The target is a DUF4828 domain-containing protein from Liquorilactobacillus, possibly just one domain of it. The binder, an antibody Fv, meets it at a site of strands and loops that mixes exposed tyrosines with acidic side chains.

Target: MNISNRYIGKWNFKDDINGRVHILQITKTLNILIDNRELPGKIVHLDEKELLFLDTYGYHLRVDVSEDRPISLFDEADNQVYPVTRCENLGKTEVTKGK

Starting Fv: VH: EVQLVESGGGLIQPGGSLRLSCVVSGFTVSSFRMSWIRQAPGKGLEWVSVIPTSGSIGYADSVKGRFTISRDSSQNTLYLQMNSLRAEDTAVYYCARVTRNSIAWGQGTLVTVSS VL: DIQMTQSPSPLSASVGDRVTITCQASQDFGTQVNWYQQKPGKAPKLLIHDADILEAGVPSRFSGSGSGTDFTFTISSLQPEDIATYYCQQQYGNQITFGGGTKVEIK

The structures and outcomes here all reflect how a prediction model sees the interface, and none is a laboratory measurement. Numbering is sequential along each chain. Binder residues carry HC (heavy chain) or LC (light chain), and unprefixed residues are the target's.

At the start, CDR-H3 reaches the middle of the site, around Tyr57 and Tyr59. CDR-H1 and CDR-H2 cover the stretch from Glu76 to Asn79, while the light chain meets Thr56, Tyr57 and Arg37.

## Candidate 1: CDR-H2

The substitutions are HC P52S/T53S. HC Pro52 has no steady target contact, and HC Thr53 hydrogen bonds to Glu76. The candidate ranks level with the starting design, which remains the incumbent. HC Ser53 keeps the bond, presumably because it keeps the hydroxyl, and HC Ser52 stays clear of the target.

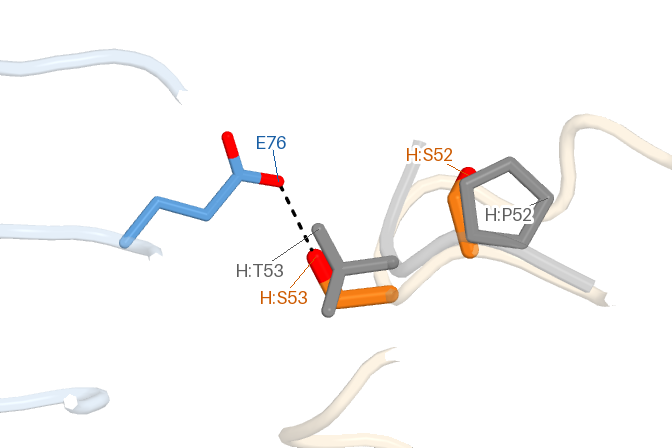
HC P52S/T53S beside Glu76, with old side chains in gray, new ones in orange and target residues in blue. The close-ups each come from a single predicted structure, whose polar contacts are dashed; the discussion ignores those that don't recur across predictions.

## Candidate 2: HC position 54

HC S54T replaces a serine that only grazes His60 and Glu76. The predicted interaction is essentially unchanged, so the incumbent stays. Threonine grazes the same pair, and its extra methyl seems to matter little.

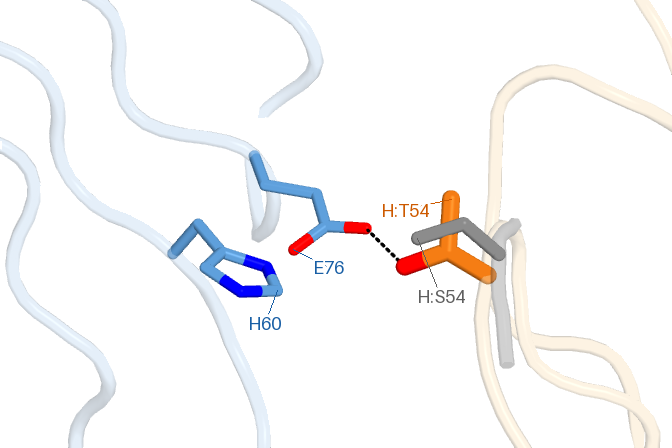
HC S54T with His60 and Glu76.

## Candidate 3: four CDRs

HC F32Y/V98M comes with LC D50Y/G93L. HC Phe32 packs on Asp78 and Asn79, and LC Asp50 forms a salt bridge with Arg37. HC Val98 and LC Gly93 hydrogen bond through their backbones to Tyr59 and Thr56, respectively.

This scores far below the incumbent, and the model cannot place it reliably. Removing a charge partner of Arg37 or adding bulk at close backbone contacts could each be responsible.

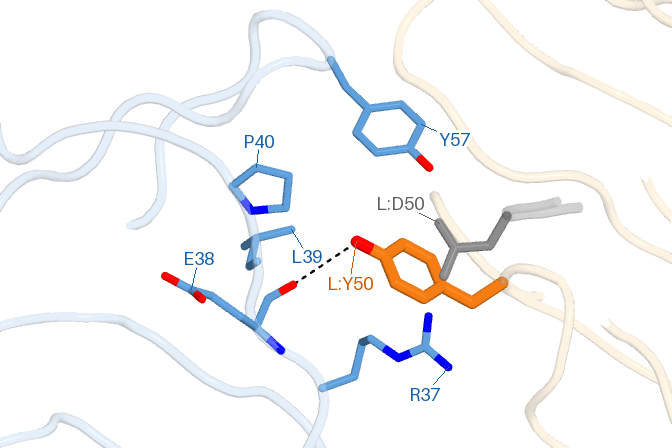
LC D50Y with Arg37, Glu38, Leu39, Pro40 and Tyr57.

## Candidate 4: around Tyr59 and the flanks

Here HC T53H/T99D joins LC I53E/Q91F. HC Thr53 hydrogen bonds to Glu76, and LC Ile53 packs against Arg37. Both LC Gln91 and the backbone of HC Thr99 hydrogen bond to Tyr59.

The result is a large predicted loss, with no trustworthy pose. Phenylalanine cannot reproduce glutamine's hydrogen bond, and an aspartate may be unwelcome near an acidic patch, but the effects cannot be separated.

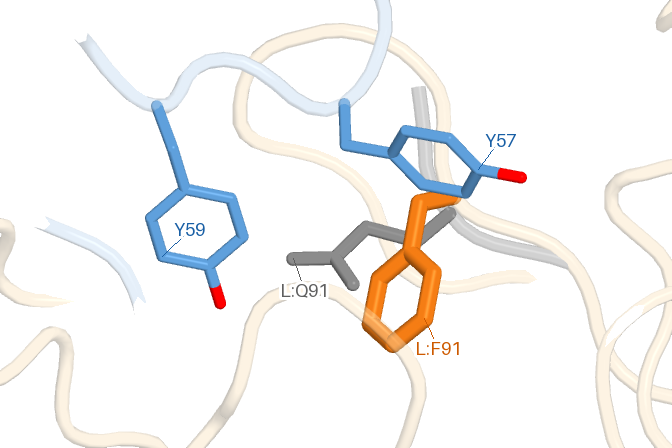
LC Q91F, overlaid on the earlier design's pose, with Tyr57 and Tyr59.

## Candidate 5: CDR-H2, CDR-L1 and CDR-L2

This one combines HC S54R with LC F29V/D50E/D52N. HC Ser54 brushes His60 and Glu76, LC Phe29 brushes Thr56, and both light-chain aspartates form salt bridges with Arg37.

By the model it is much less likely to bind, and its placement is uncertain. Lengthening one aspartate and neutralizing the other may upset the pairing with Arg37, though the bulky new arginine is also a suspect.

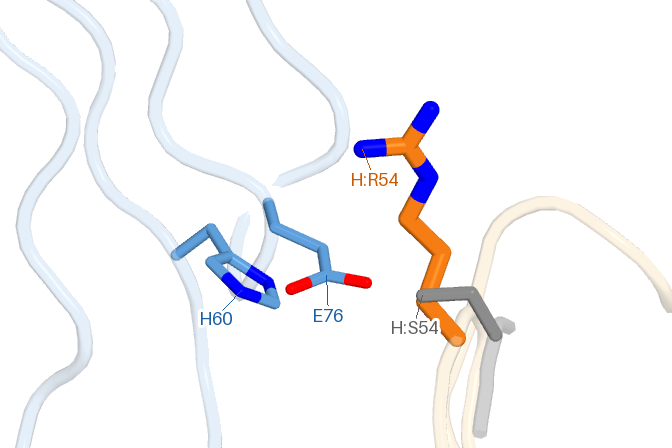
HC S54R, overlaid on the earlier design's pose, with His60 and Glu76.

## Candidate 6: HC position 31

HC S31G removes a side chain from a residue that hydrogen bonds to Asn79 and packs against it. The candidate ranks higher and becomes the incumbent.

Glycine only skims Glu76 and Asn79, while LC Gln91 gains packing on Tyr57. The local contacts do not explain the gain. Perhaps a smaller, more flexible residue lets the Fv settle differently.

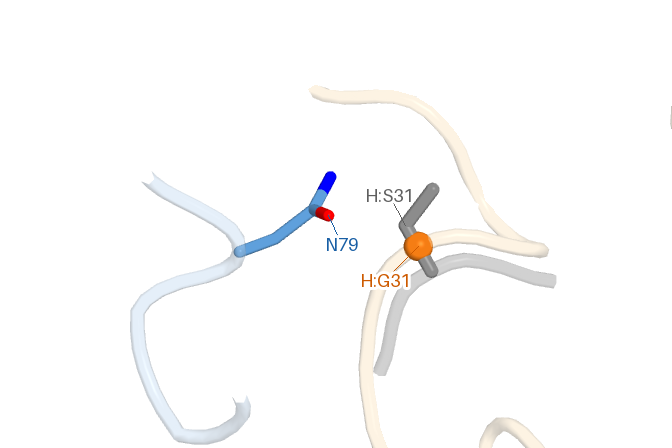
HC S31G next to Asn79.

## Candidate 7: CDR-H1 and CDR-L3

HC R33K is paired with LC G93D. HC Arg33 hydrogen bonds to the backbone of Tyr57 and Gly58 and packs on Tyr59. LC Gly93 makes backbone-to-backbone bonds with Thr56 and Tyr57. The modelled interaction gets stronger, and both substitutions carry forward.

HC Lys33 keeps the Tyr57 bond and Tyr59 packing but drops Gly58, and LC Asp93 keeps its backbone bonds. Elsewhere, HC Ser54 gains a hydrogen bond to His60, and LC Asn94 a backbone bond to Tyr57. The benefit may lie in those additions, and either substitution could be behind them.

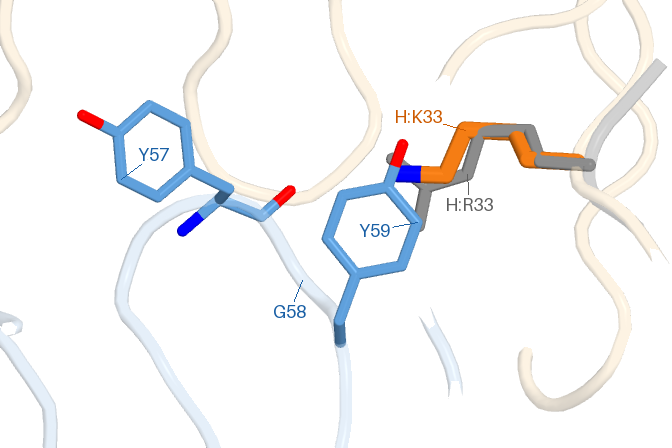
HC R33K with Tyr57, Gly58 and Tyr59.

## Candidate 8: LC position 94

LC N94Y changes the residue whose backbone now pairs with that of Tyr57. It ranks far lower than the incumbent.

The tyrosine finds no steady contact. HC Ser54 also loses its bonds to His60 and Glu76, and LC Thr31 its packing on Thr56. New contacts from LC Gln32 to Pro40 and Tyr57 do not compensate. With changes across both chains, the ring seems to shift the whole Fv on the target.

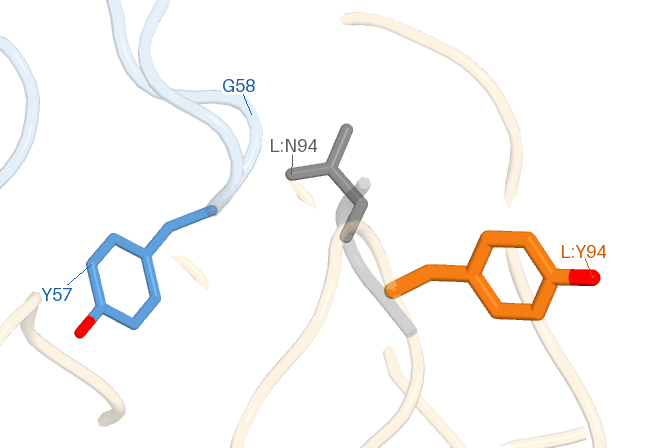
LC N94Y with Tyr57 and Gly58.

## Candidate 9: CDR-H1 and CDR-H2

HC G31L/S54A alters the glycine that skims Glu76 and Asn79, along with the serine that hydrogen bonds to His60 and Glu76. The predicted loss is large.

HC Leu31 packs on Asn79, but HC Ala54 has no steady contact, and the backbone bond from LC Asn94 to Tyr57 disappears. The missing hydroxyl is a plausible cause, as is the bulk of leucine.

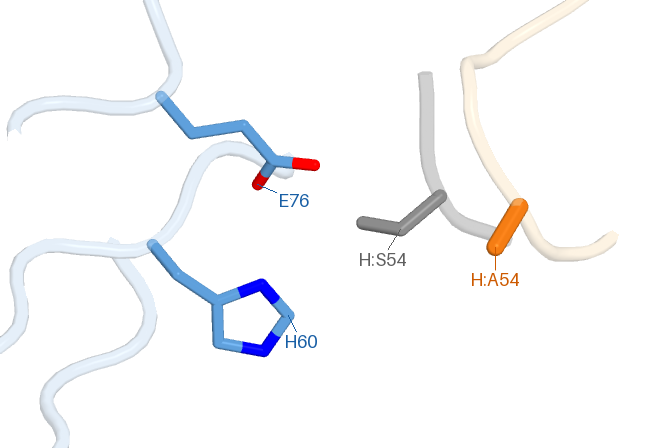
HC S54A with His60 and Glu76.

## Candidate 10: CDR-H3 and the light chain

HC T99L accompanies LC Q32R/V33P/A51T. The backbone of HC Thr99 bonds to Tyr59, and that of LC Gln32 to Tyr57. LC Val33 and LC Ala51 have no steady target contact. The candidate scores above the incumbent and replaces it, bringing all four substitutions along.

Both backbone bonds survive. LC Arg32 also reaches the backbone of Glu38, although this puts it near the like charge of Arg37. That added hydrogen bond may help, as might loop shaping by the other three, but none is tested alone.

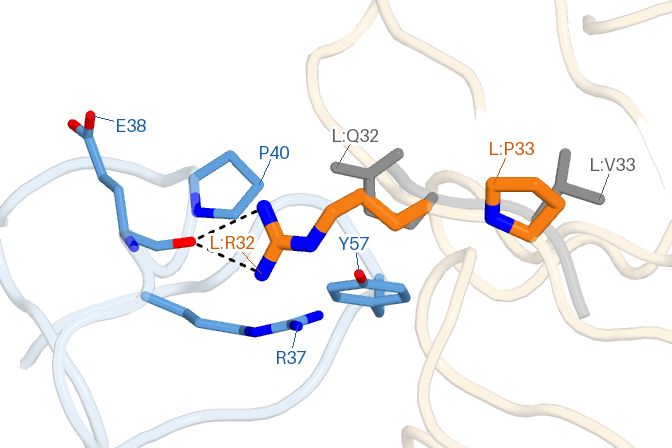
LC Q32R/V33P with Arg37, Glu38, Pro40 and Tyr57.

## Candidate 11: packing positions

HC F32S/L99Y is combined with LC T31Y/I53R. HC Phe32 rests on Asp78 and Asn79, LC Thr31 on Thr56 and Tyr57, and LC Ile53 on Arg37. HC Leu99 has its backbone bond to Tyr59. The modelled interaction gets weaker, so the incumbent holds.

HC Tyr99 keeps that bond, but HC Ser32 and LC Tyr31 lose steady contact, and LC Arg53 packs against the like-charged Arg37. HC Arg97 gains a bond to the Ala77 backbone, while LC Arg32 loses its backbone bond to Tyr57. Lost packing and crowded positive charge probably outweigh the additions.

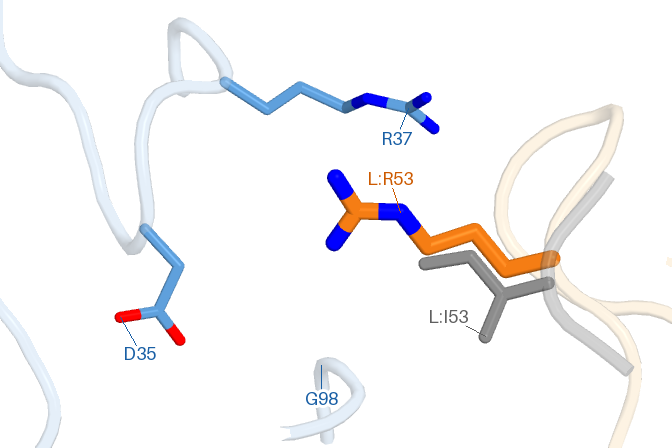
LC I53R with Asp35, Arg37 and Gly98.

## Candidate 12: CDR-H1, CDR-H3 and CDR-L3

HC K33R/L99T and LC D93G/N94Y restore three starting residues and retry the tyrosine. HC Lys33 bonds to the Tyr57 backbone and packs on Tyr59. HC Leu99, LC Asp93 and LC Asn94 make backbone bonds to Tyr59, Thr56 and Tyr57, respectively. This candidate ranks lower.

HC Arg33 adds bonds to Gly58 and Tyr59, and LC Gly93 holds on to Thr56. However, HC Thr99 trades its Tyr59 bond for packing on Ala77, and LC Tyr94 only brushes Tyr57 and Gly58. HC Ser54 again lets go of His60 and Glu76, an echo of candidate 8 that suggests the tyrosine contributes.

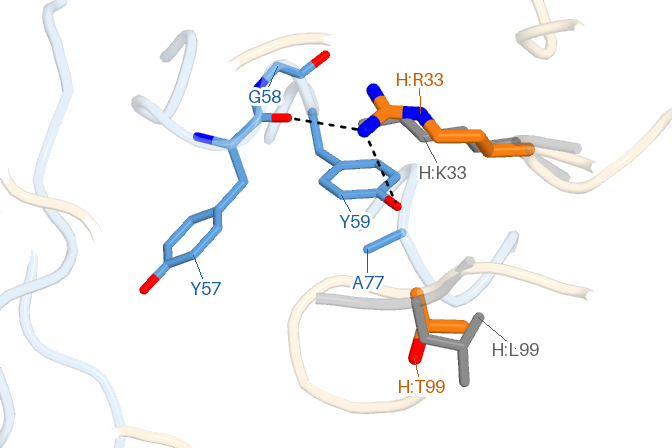
HC K33R/L99T with Tyr57, Gly58, Tyr59 and Ala77.

## Candidate 13: two arginines

The substitutions are HC R100I and LC R32Q. HC Arg100 packs among Leu39, Tyr57, Tyr59 and Ala77 and forms salt bridges with Asp55 and Asp75. LC Arg32 bonds to Glu38 and Tyr57, close to Arg37.

The model finds this far less likely to bind and settles on no reliable pose. Earlier incumbents tolerate LC Gln32, so HC R100I is the likelier cause. Isoleucine has neither the reach nor the charge to pair with the aspartates.

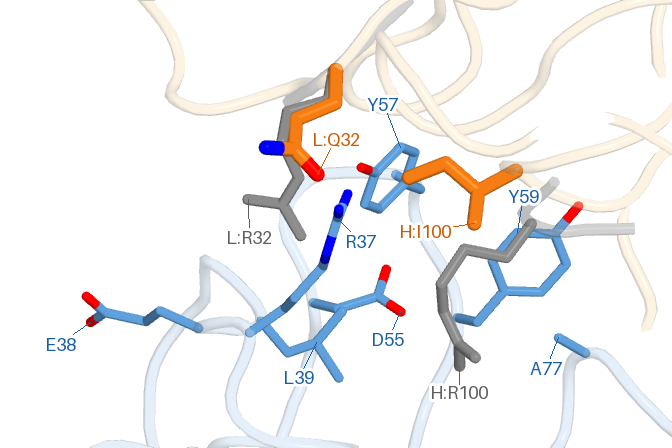
HC R100I and LC R32Q, overlaid on the earlier design's pose, with Arg37, Glu38, Leu39, Asp55, Tyr57, Tyr59 and Ala77.

## Candidate 14: near Thr56

LC G30N/Y92R replaces a glycine that grazes Pro40 and a tyrosine that packs on Thr56. It scores on a par with the incumbent and is not kept. LC Asn30 packs on Thr56 and makes a backbone bond to it, while LC Arg92 only brushes Thr56 and Tyr57. One contact may simply offset the other.

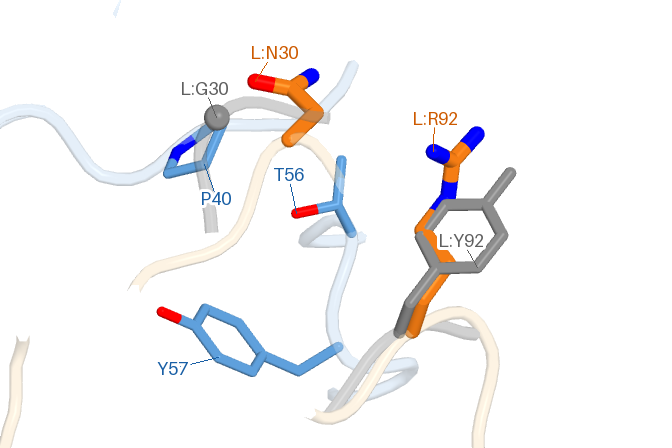
LC G30N/Y92R with Pro40, Thr56 and Tyr57.

## Candidate 15: HC positions 28 and 53

In HC T28H/T53N, the first threonine has no steady target contact, and the second hydrogen bonds to Glu76 and packs on it. There is no predicted gain or loss, and the incumbent stays. HC His28 remains out of contact, while HC Asn53 keeps the packing and bonds to the Glu76 backbone. Several small polar residues apparently serve here.

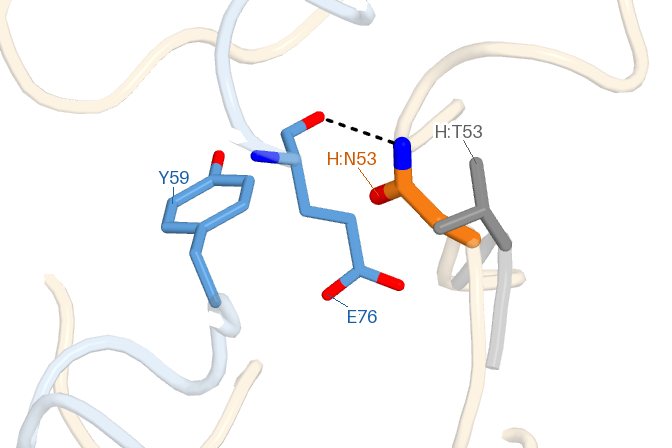
HC T53N with Tyr59 and Glu76.

## Candidate 16: CDR-H1, CDR-L1 and CDR-L3

HC G31R comes with LC F29M/T31E/D93S. HC Gly31 skims Glu76 and Asn79, and LC Phe29 skims Pro40 and Thr56. LC Thr31 packs on Thr56 and Tyr57, and LC Asp93 pairs with the Thr56 backbone. The candidate scores below the incumbent.

HC Arg31 packs on Asn79, LC Met29 grazes Thr56, and LC Ser93 keeps the backbone bond. LC Glu31 has no steady contact, and LC Arg32 loses its backbone bond to Tyr57. As in candidate 11, a loosened CDR-L1 may be the cost, though other substitutions cloud both cases.

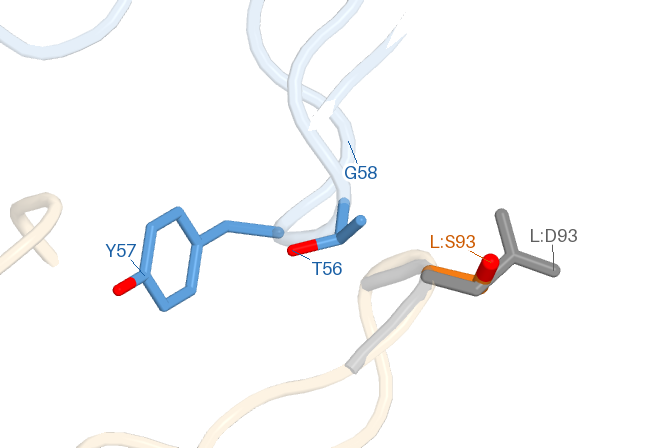
LC D93S with Thr56, Tyr57 and Gly58.

## Candidate 17: HC positions 28 and 54

HC T28D/S54T changes a threonine with no steady contact and the serine bonded to His60 and Glu76. The ranking hardly moves, and the incumbent stands. HC Asp28 stays off the target. HC Thr54 keeps both bonds and adds a backbone bond to Glu76, consistent with either small hydroxyl side chain doing the job.

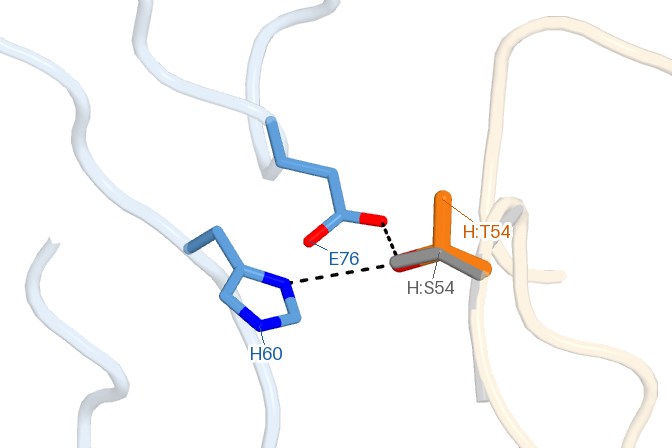
HC S54T with His60 and Glu76.

## What the target wants

The best design is candidate 10, which carries HC S31G/R33K/T99L and LC Q32R/V33P/A51T/G93D. It ranks far higher than the start, and its predicted interface is confident.

Final Fv: VH: EVQLVESGGGLIQPGGSLRLSCVVSGFTVSGFKMSWIRQAPGKGLEWVSVIPTSGSIGYADSVKGRFTISRDSSQNTLYLQMNSLRAEDTAVYYCARVLRNSIAWGQGTLVTVSS VL: DIQMTQSPSPLSASVGDRVTITCQASQDFGTRPNWYQQKPGKAPKLLIHDTDILEAGVPSRFSGSGSGTDFTFTISSLQPEDIATYYCQQQYDNQITFGGGTKVEIK

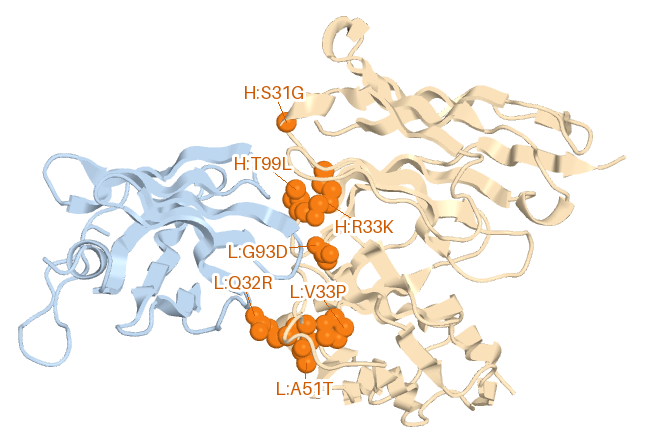
The final complex, with the target in pale blue, the binder in pale orange and side chains that differ from the start as orange spheres.

At the center, the predictions favor a long, positive side chain at HC 100, where arginine lies against Tyr57 and Tyr59 and reaches Asp55 and Asp75. HC Lys33 and LC Gln91 add packing and hydrogen bonds at the same tyrosines. Backbone bonds from HC 98 and 99 and LC 32, 93 and 94 surround this core, so loop shape probably matters as much as side-chain chemistry.

On the flanks, the favored design has glycine at HC 31, phenylalanine at HC 32, a small polar residue at HC 53, and serine or threonine at HC 54 for His60 and Glu76. LC Thr31 packs on Thr56 and Tyr57, while aspartates at LC 50 and 52 and isoleucine at LC 53 meet Arg37.

The clearest substitution to avoid is tyrosine at LC 94. On evidence from combined substitutions only, the predictions also disfavor losing HC Arg100 or the HC 54 hydroxyl, adding bulk at HC 31 or LC 31, and disturbing the aspartate pair or placing more positive charge beside Arg37.